The site on this YbjN domain-containing protein posed a problem of mixed chemistry. Its largely helical surface set aromatic and aliphatic side chains among carboxylates, hydroxyls and an arginine, so an antibody Fv had to cover nonpolar patches without leaving their polar neighbours short of partners.

Target sequence: MATPKDIEGYLDKSGYDFEKVDYGVWTINLPDLGKIAITHNEPLVVIRMKVADLPRKKGLEELYRKLLEMNSDEVVHGAFSIKGDSVILVDTLEDSKLDENELVASISSLEFAASRSIPVIKDYMGK

Starting Fv: VH: EVQLVESGGGLVQPGGSLRLSCAASGFTFSDYSIHWVRQAPGKGLEWVASINTKSGSTSYADSVKGRFTISADTSKNTAYLQMNSLRAEDTAVYYCARGNGVKPMALHYFDYWGQGTLVTVSS VL: DIQMTQSPSSLSASVGDRVTITCRASQSIYRALAWYQQKPGKAPKLLIYSGVLLQSGVPSRFSGSRSGTDFTLTISSLQPEDFATYYCQQSYSSKYILTFGQGTKVEIK

Structure prediction before any mutation:
Amino acid sequence: MATPKDIEGYLDKSGYDFEKVDYGVWTINLPDLGKIAITHNEPLVVIRMKVADLPRKKGLEELYRKLLEMNSDEVVHGAFSIKGDSVILVDTLEDSKLDENELVASISSLEFAASRSIPVIKDYMGK
Amino acid sequence: EVQLVESGGGLVQPGGSLRLSCAASGFTFSDYSIHWVRQAPGKGLEWVASINTKSGSTSYADSVKGRFTISADTSKNTAYLQMNSLRAEDTAVYYCARGNGVKPMALHYFDYWGQGTLVTVSS
Amino acid sequence: DIQMTQSPSSLSASVGDRVTITCRASQSIYRALAWYQQKPGKAPKLLIYSGVLLQSGVPSRFSGSRSGTDFTLTISSLQPEDFATYYCQQSYSSKYILTFGQGTKVEIK
């Protein structure tokens, strides 16, 4: 069962620019994309990233459909979600048998998905 | 024991057609994507085509678009590459490979490969 | 299109040597890169995925790293079975186009 110390060790080896914020809480800075938050809430590790604020306009149904299609077609680990007024990416891992590869694969999946979403969201924002 | 076995390679004249098969076993076929990668004699690897075995979505390299068609038959755990209007530059060993899931547009790496089948396009 | 440039195209090394092979992407691909080993007459074998993650069953002497658009495959202590050609492959392209580097042949000195 991975402990916060184990998870921090995995982050040290990952090559990501991370910062410990509190016990069992870390942030990763992704240049040009934003920050990922990682929280160990035993027995879960939650990896979360805010991708964008939702625009204050109607007719966002096409954007929501496209984000759901990206979940189906492009997001390997995790998913796009709406939380409040934000588009987020979330992945949830079990801490039992969690290793470096699984944690880093989840982080890199969110990084990839976020990078792919930028032109998509911009297109709907400019409409 | 994941296995991928290619068949259907051979000698064909320019302008001709050939159909390759990739028989899969040892895994749930509909949980993974199937890809064709070719290697001309003495040359490097070139991706050719991909298929999502669950949805049937496909993608192709520009060099083969309009000439090659990838397909899959989930009842037979087999993928196919129909090659039409063949050219000398299509001469290669053709490998089929398993991708890391059924996401057609996602990060693809190929964890299992067949042994390849030789296609020779020559007068 | 995303081009992958490997260097060197070939190298000679002895058993026990530390070997490094570099692959440069023509644009940012984040960590969407894999490394393969291919021996003559055989299919390629996956070594590293997501730029840095070791595939199951691959010896720990193999490692991957990233610095910007430069990716490095390292063999910490070359073994006789490691003489092969190595390829990188990107999977970032939104056009669903996958590209390989041209290969690096590792030969016995």

The prefixes H: and L: mark the heavy and light chains, each numbered sequentially, and target residues have no prefix. All structures and outcomes were computed, and none was confirmed by experiment. Each variant was compared with the reference, the best design up to that point.

## Variant 1: methionine in CDR-H3

H:L107M gave a predicted gain and became the reference. Both side chains packed against F112, and the unbranched, flexible methionine may have fitted the ring more comfortably. The gain came despite lost contacts between H:A106 and E74 and between the L:L54 backbone and N101.

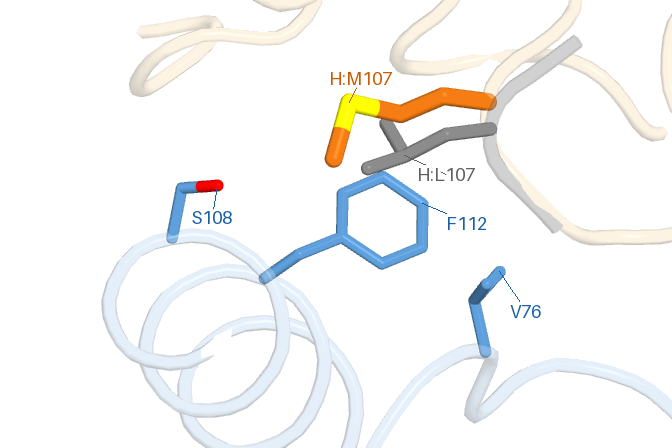
H:L107M, with the old side chain in gray, the new one in orange and target residues V76, S108 and F112 in blue. Throughout, dashed lines are the polar contacts of just the one model drawn; the text goes by what most predictions agree on, which may be fewer bonds.

## Variant 2: an amide in CDR-H3

H:M105N produced a large predicted gain and was carried forward. Asparagine kept the main-chain hydrogen bonds to D73 and R116 and the packing against E74, but no longer packed against D73. H:A106 regained E74, while L:R31 lost a hydrogen bond to Y16. A compact amide plausibly suited these charged surroundings better than a long nonpolar chain.

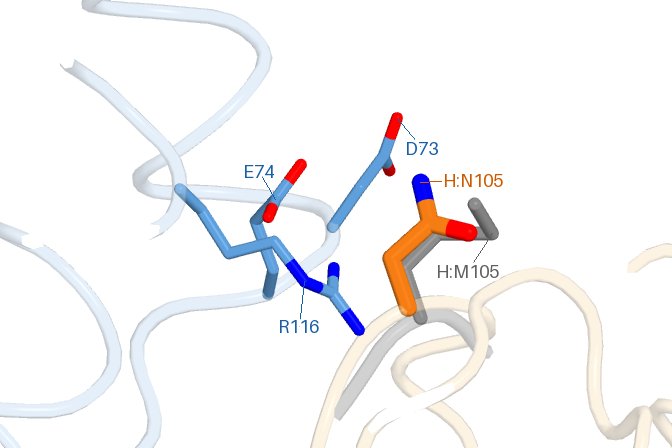
H:M105N beside D73, E74 and R116.

## Variant 3: CDR-H3 and CDR-L1

H:P104A/H:N105Q/L:Y30D/L:R31L was predicted to be strongly deleterious. The Fv could not be placed reliably, so its new contacts were unknown. In the reference, H:P104 and H:N105 met D73, L:Y30 lay against L33, E111 and S115, and L:R31 bonded to the S14 backbone while resting on Y16. An aspartate near E111 or the loss of arginine's donors might have been costly, but neither was tested alone.

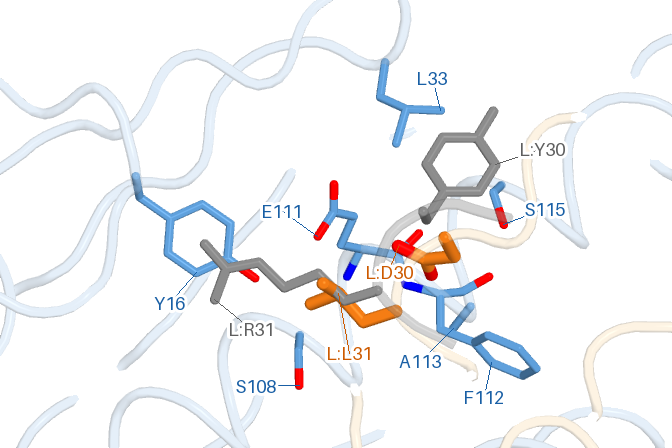
L:Y30D and L:R31L laid onto the reference pose, near Y16, L33, E111 and S115.

## Variant 4: polar side chains at packing positions

H:A106Q/L:A32N/L:L53Q/L:Y92D brought a large predicted loss, with no trustworthy geometry for the complex. H:A106 had touched E74, L:A32 and L:Y92 had packed against F112, and L:L53 had covered N101, V104 and A105. Burying amides and a carboxylate at these positions probably cost more in lost hydration than it returned.

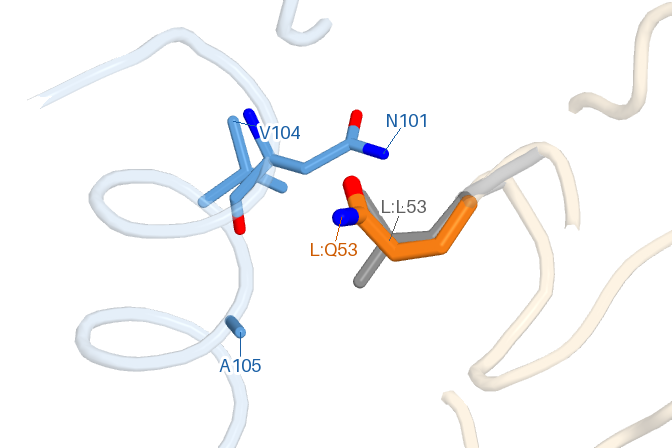
L:L53Q superimposed on the reference pose, with N101, V104 and A105.

## Variant 5: a carboxylate in CDR-L3

L:S93D was less likely to bind, by the model. Serine had only grazed R116, whereas aspartate formed a hydrogen bond to it through the main chain. No salt bridge appeared despite the opposite charges, and the contacts did not explain the loss.

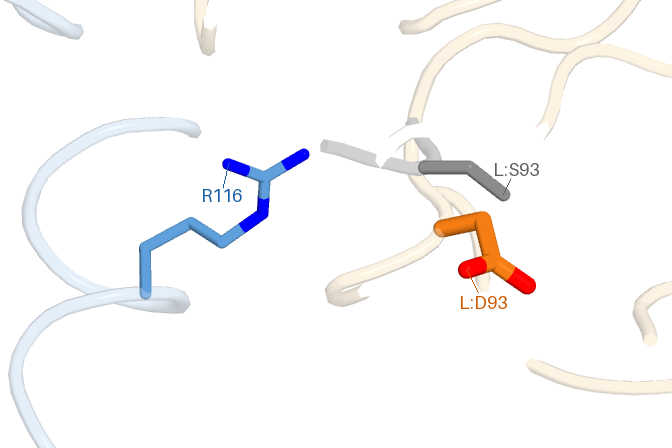
L:S93D next to R116.

## Variant 6: leucine in CDR-L3

L:S91L caused a large predicted loss. Like serine, leucine made only glancing contact with F112. Elsewhere, L:S50 gained a hydrogen bond to S108, but the salt bridge from L:R66 to E111 disappeared, as did the packing of H:A106 against E74 and of L:L53 against A105. The added bulk may have shifted the surrounding loops.

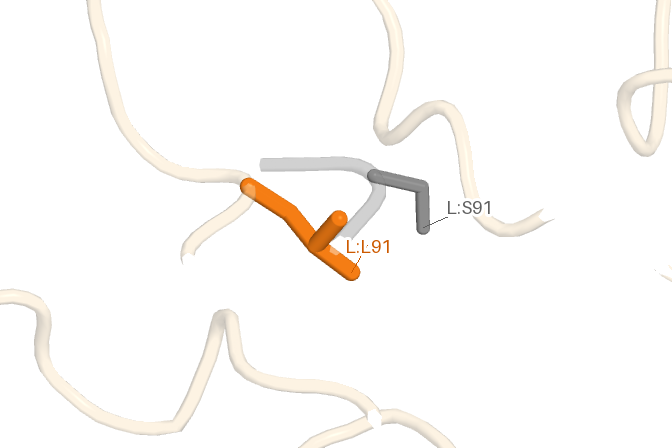
L:S91L, with no target residue close enough to be drawn.

## Variant 7: CDR-H3, CDR-L1 and CDR-L3

H:N105T/L:Y30I/L:R31N/L:S93T was far less likely to bind, by the model, and its position on the target was uncertain. It removed the asparagine beside E74, the ring against L33, the arginine that reached S14 and the serine near R116. Shortening L:R31 may have put S14 out of reach, although blame could not be assigned to any one mutation.

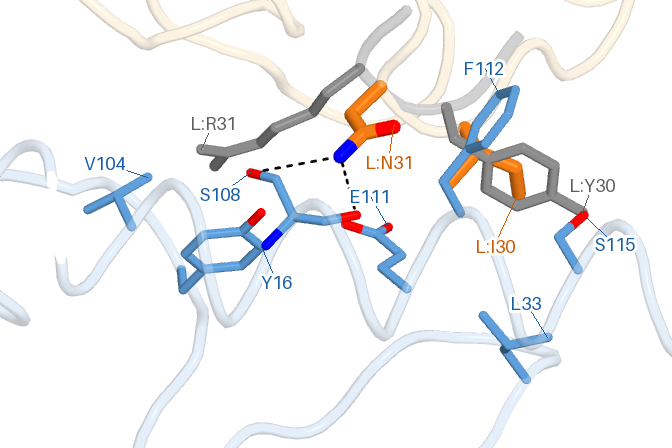
L:Y30I and L:R31N among target residues including Y16, L33, E111 and F112.

## Variant 8: replacing a proline

H:P104I was predicted to be neutral and was not adopted. Proline had packed against D73, while isoleucine found no lasting partner, and the main-chain bond from H:N105 to D73 was lost. Light-chain contacts may have compensated: L:R31 bonded to Y16 and touched S108, and L:Y49 bonded to N101.

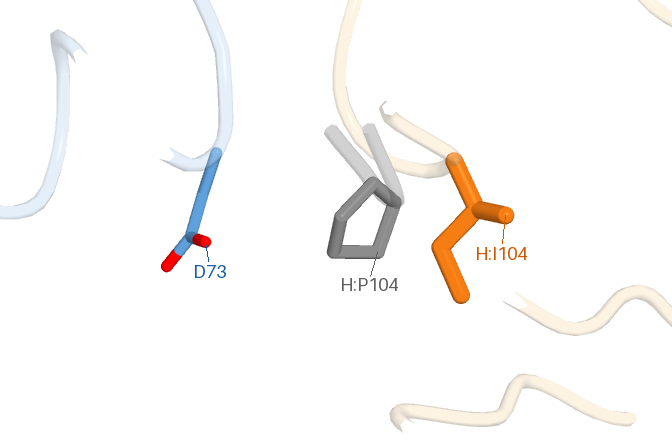
H:P104I beside D73.

## Variant 9: CDR-H2, CDR-H3 and CDR-L3

H:K54S/H:P104I/H:H108T/L:Y96A was predicted to be beneficial and became the reference. The contacts changed just as they had with H:P104I alone, and the other three positions had no persistent contact with the target before or after. The interface contacts therefore did not explain the gain. Smaller side chains may have helped the loops settle, but no single mutation could be credited.

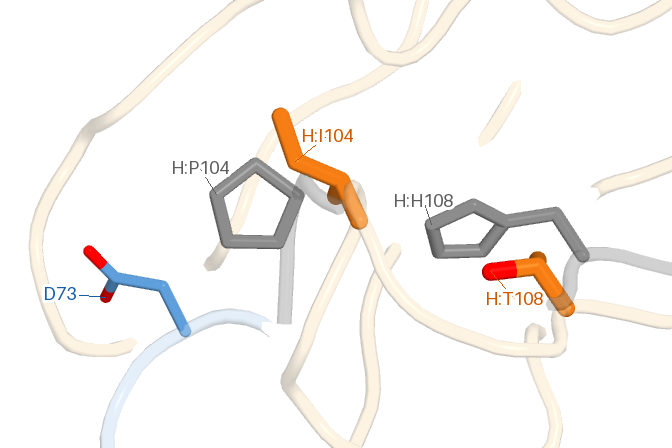
H:P104I and H:H108T, shown with D73.

## Variant 10: glycine in CDR-L3

L:S94G left predicted binding about the same, and the reference stood. Serine had packed against R116, which glycine scarcely reached. L:Y92 gained packing against that arginine, perhaps making up the difference.

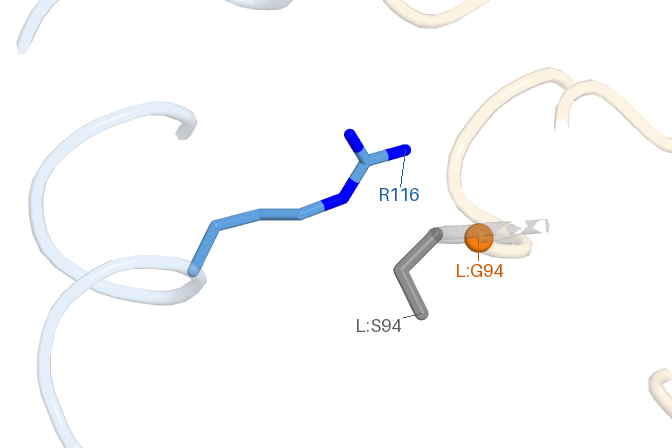
L:S94G near R116.

## Variant 11: changes of size and shape

For H:M107F/L:R31K/L:L53S/L:Y92W, the prediction was a large loss, and no dependable complex emerged. H:M107 and L:Y92 had both met F112, L:R31 had bonded to S14 and Y16, and L:L53 had covered V104 and A105. Even the conservative exchanges could have mattered, since lysine lacks arginine's flat array of donors and tryptophan lacks the hydroxyl with which tyrosine bonded to S115.

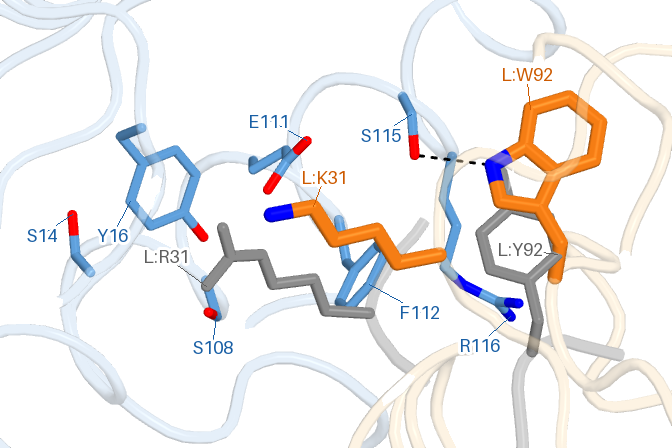
L:R31K and L:Y92W with target residues including S14, Y16, F112, S115 and R116.

## Variant 12: moving a positive charge

H:K103I/H:A106K/L:Y92Q/L:S94Y was predicted to be strongly deleterious, and its contacts could not be assigned with confidence. H:K103 had donated hydrogen bonds to the N71 and V75 backbones, which an isoleucine side chain cannot do. A new lysine at the position facing E74 did not rescue the variant. Losing the ring against F112, or adding bulk beside R116, may also have contributed.

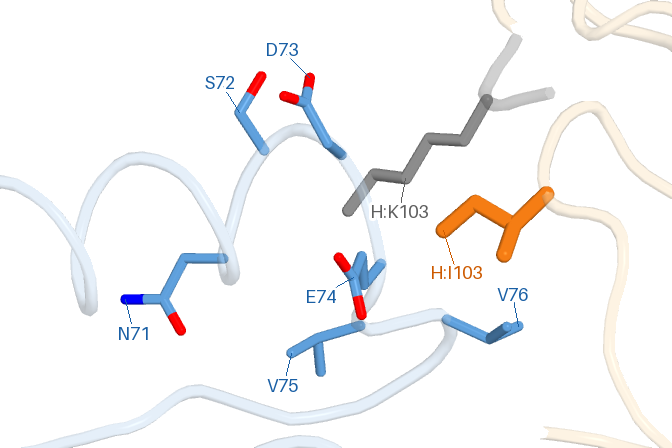
H:K103I beside the target segment from N71 to V76.

## Variant 13: a framework hydroxyl

L:Y49F was neutral in the prediction and was not carried forward. Tyrosine's hydrogen bond to N101 gave way to packing against the same residue, suggesting that the ring alone was sufficient.

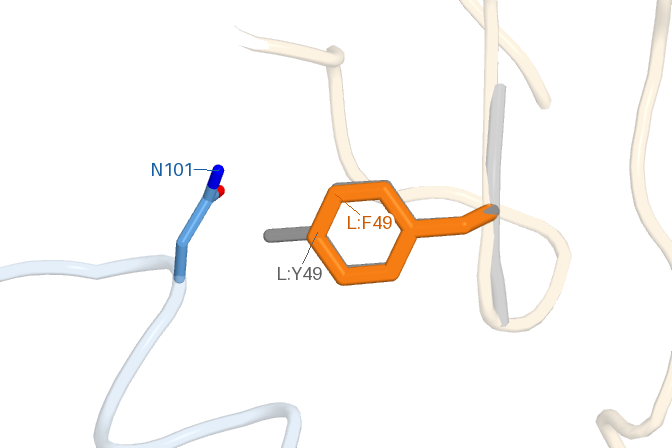
L:Y49F next to N101.

## Variant 14: rings in the light chain

L:R31H/L:A32F/L:L53F/L:S94A led to a large predicted loss. Histidine bonded to E111 but gave up arginine's contacts with S14, Y16 and S108. L:F32 reached E111 as well as F112, L:F53 retained only V104, and L:A94 hardly met R116. The bonds from L:Y49 and L:L54 to N101 vanished, along with the packing of L:Y30 against E111. New heavy-chain contacts with S72 and S109 apparently could not offset the release of Y16 and N101.

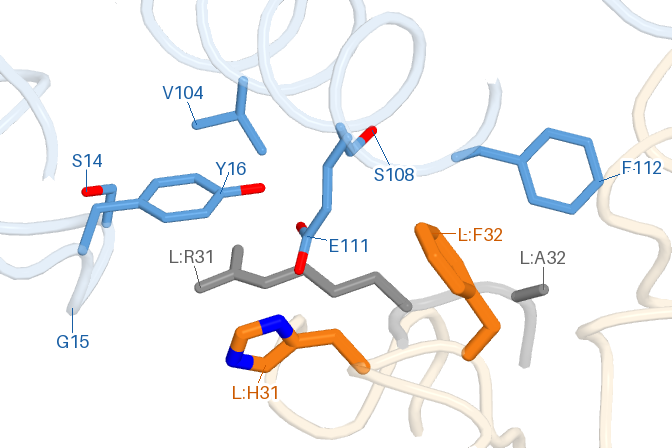
L:R31H and L:A32F with target residues including S14, Y16, E111 and F112.

## Variant 15: proline in CDR-H3

With H:M107P, the Fv was less likely to bind, by the model. Methionine had spanned S108 and F112, whereas proline packed only against F112, and L:A32 lost its contact with that ring. As with the original leucine, a shorter and less flexible side chain seemed a poorer fit.

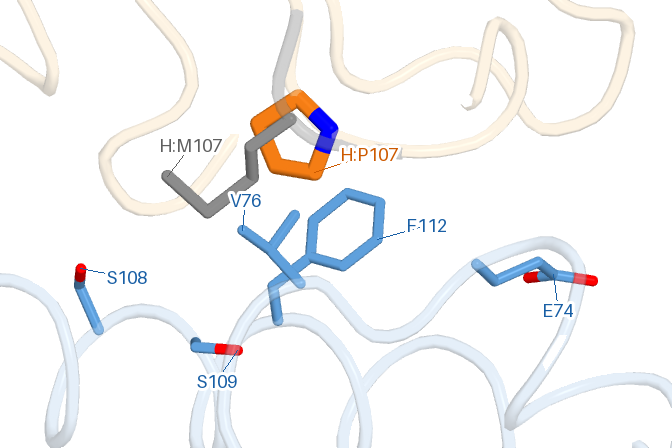
H:M107P among E74, V76, S108, S109 and F112.

## Variant 16: histidine in CDR-L1

L:Y30H made no appreciable predicted difference and was not adopted. Histidine preserved the packing against L33, E111 and S115 and added a hydrogen bond to E111. Covering this patch with a flat ring may have mattered more than the extra bond.

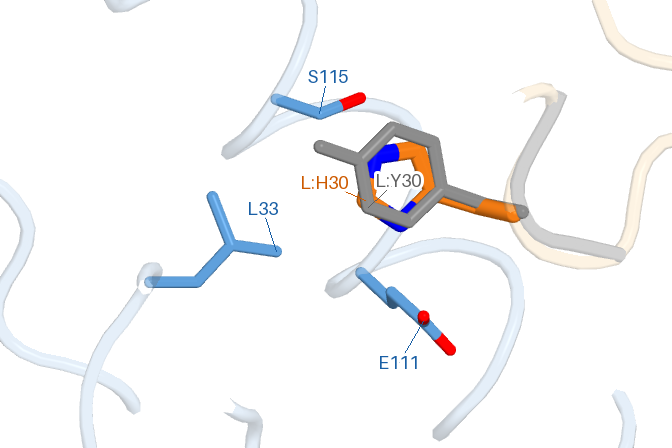
L:Y30H against L33, E111 and S115.

## The resulting design

The best design was variant 9, a large predicted gain over the start. It carried H:K54S/H:P104I/H:M105N/H:L107M/H:H108T/L:Y96A.

Final Fv: VH: EVQLVESGGGLVQPGGSLRLSCAASGFTFSDYSIHWVRQAPGKGLEWVASINTSSGSTSYADSVKGRFTISADTSKNTAYLQMNSLRAEDTAVYYCARGNGVKINAMTYFDYWGQGTLVTVSS VL: DIQMTQSPSSLSASVGDRVTITCRASQSIYRALAWYQQKPGKAPKLLIYSGVLLQSGVPSRFSGSRSGTDFTLTISSLQPEDFATYYCQQSYSSKAILTFGQGTKVEIK

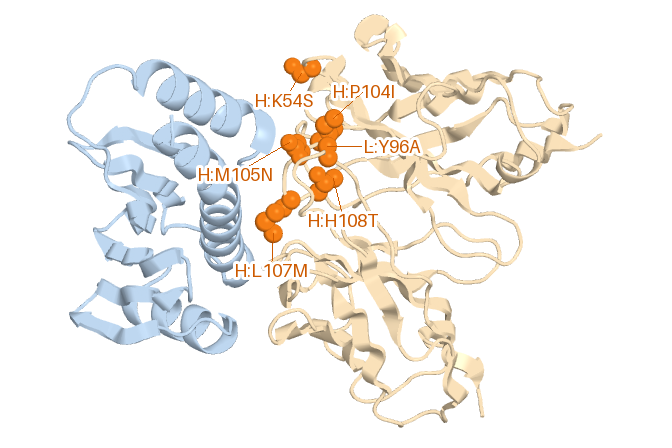
The final complex, with the target in pale blue, the binder in pale orange and side chains that differ from the start as orange spheres.

## What the target asked of a binder

The clearest predicted preferences lay in CDR-H3: a compact amide at H:105, beside E74 and R116, and a flexible nonpolar chain at H:107, across S108 and F112. Tyrosine and histidine served equally at L:30, as did tyrosine and phenylalanine at L:49, and L:94 tolerated glycine.

The favoured models also kept long cationic donors, with H:K103 directed at the N71 and V75 backbones, L:R31 at S14 and Y16, and L:R66 at E111. The small L:A32 and aromatic L:Y92 met F112, and the aliphatic L:L53 covered V104 and A105. None of these was mutated alone, so their importance remained an inference.

The predictions disfavoured leucine at L:91, aspartate at L:93 and proline at H:107. They also went strongly against every variant that replaced several contacting residues at once, and favoured keeping the light-chain contacts while refining those of CDR-H3 one at a time.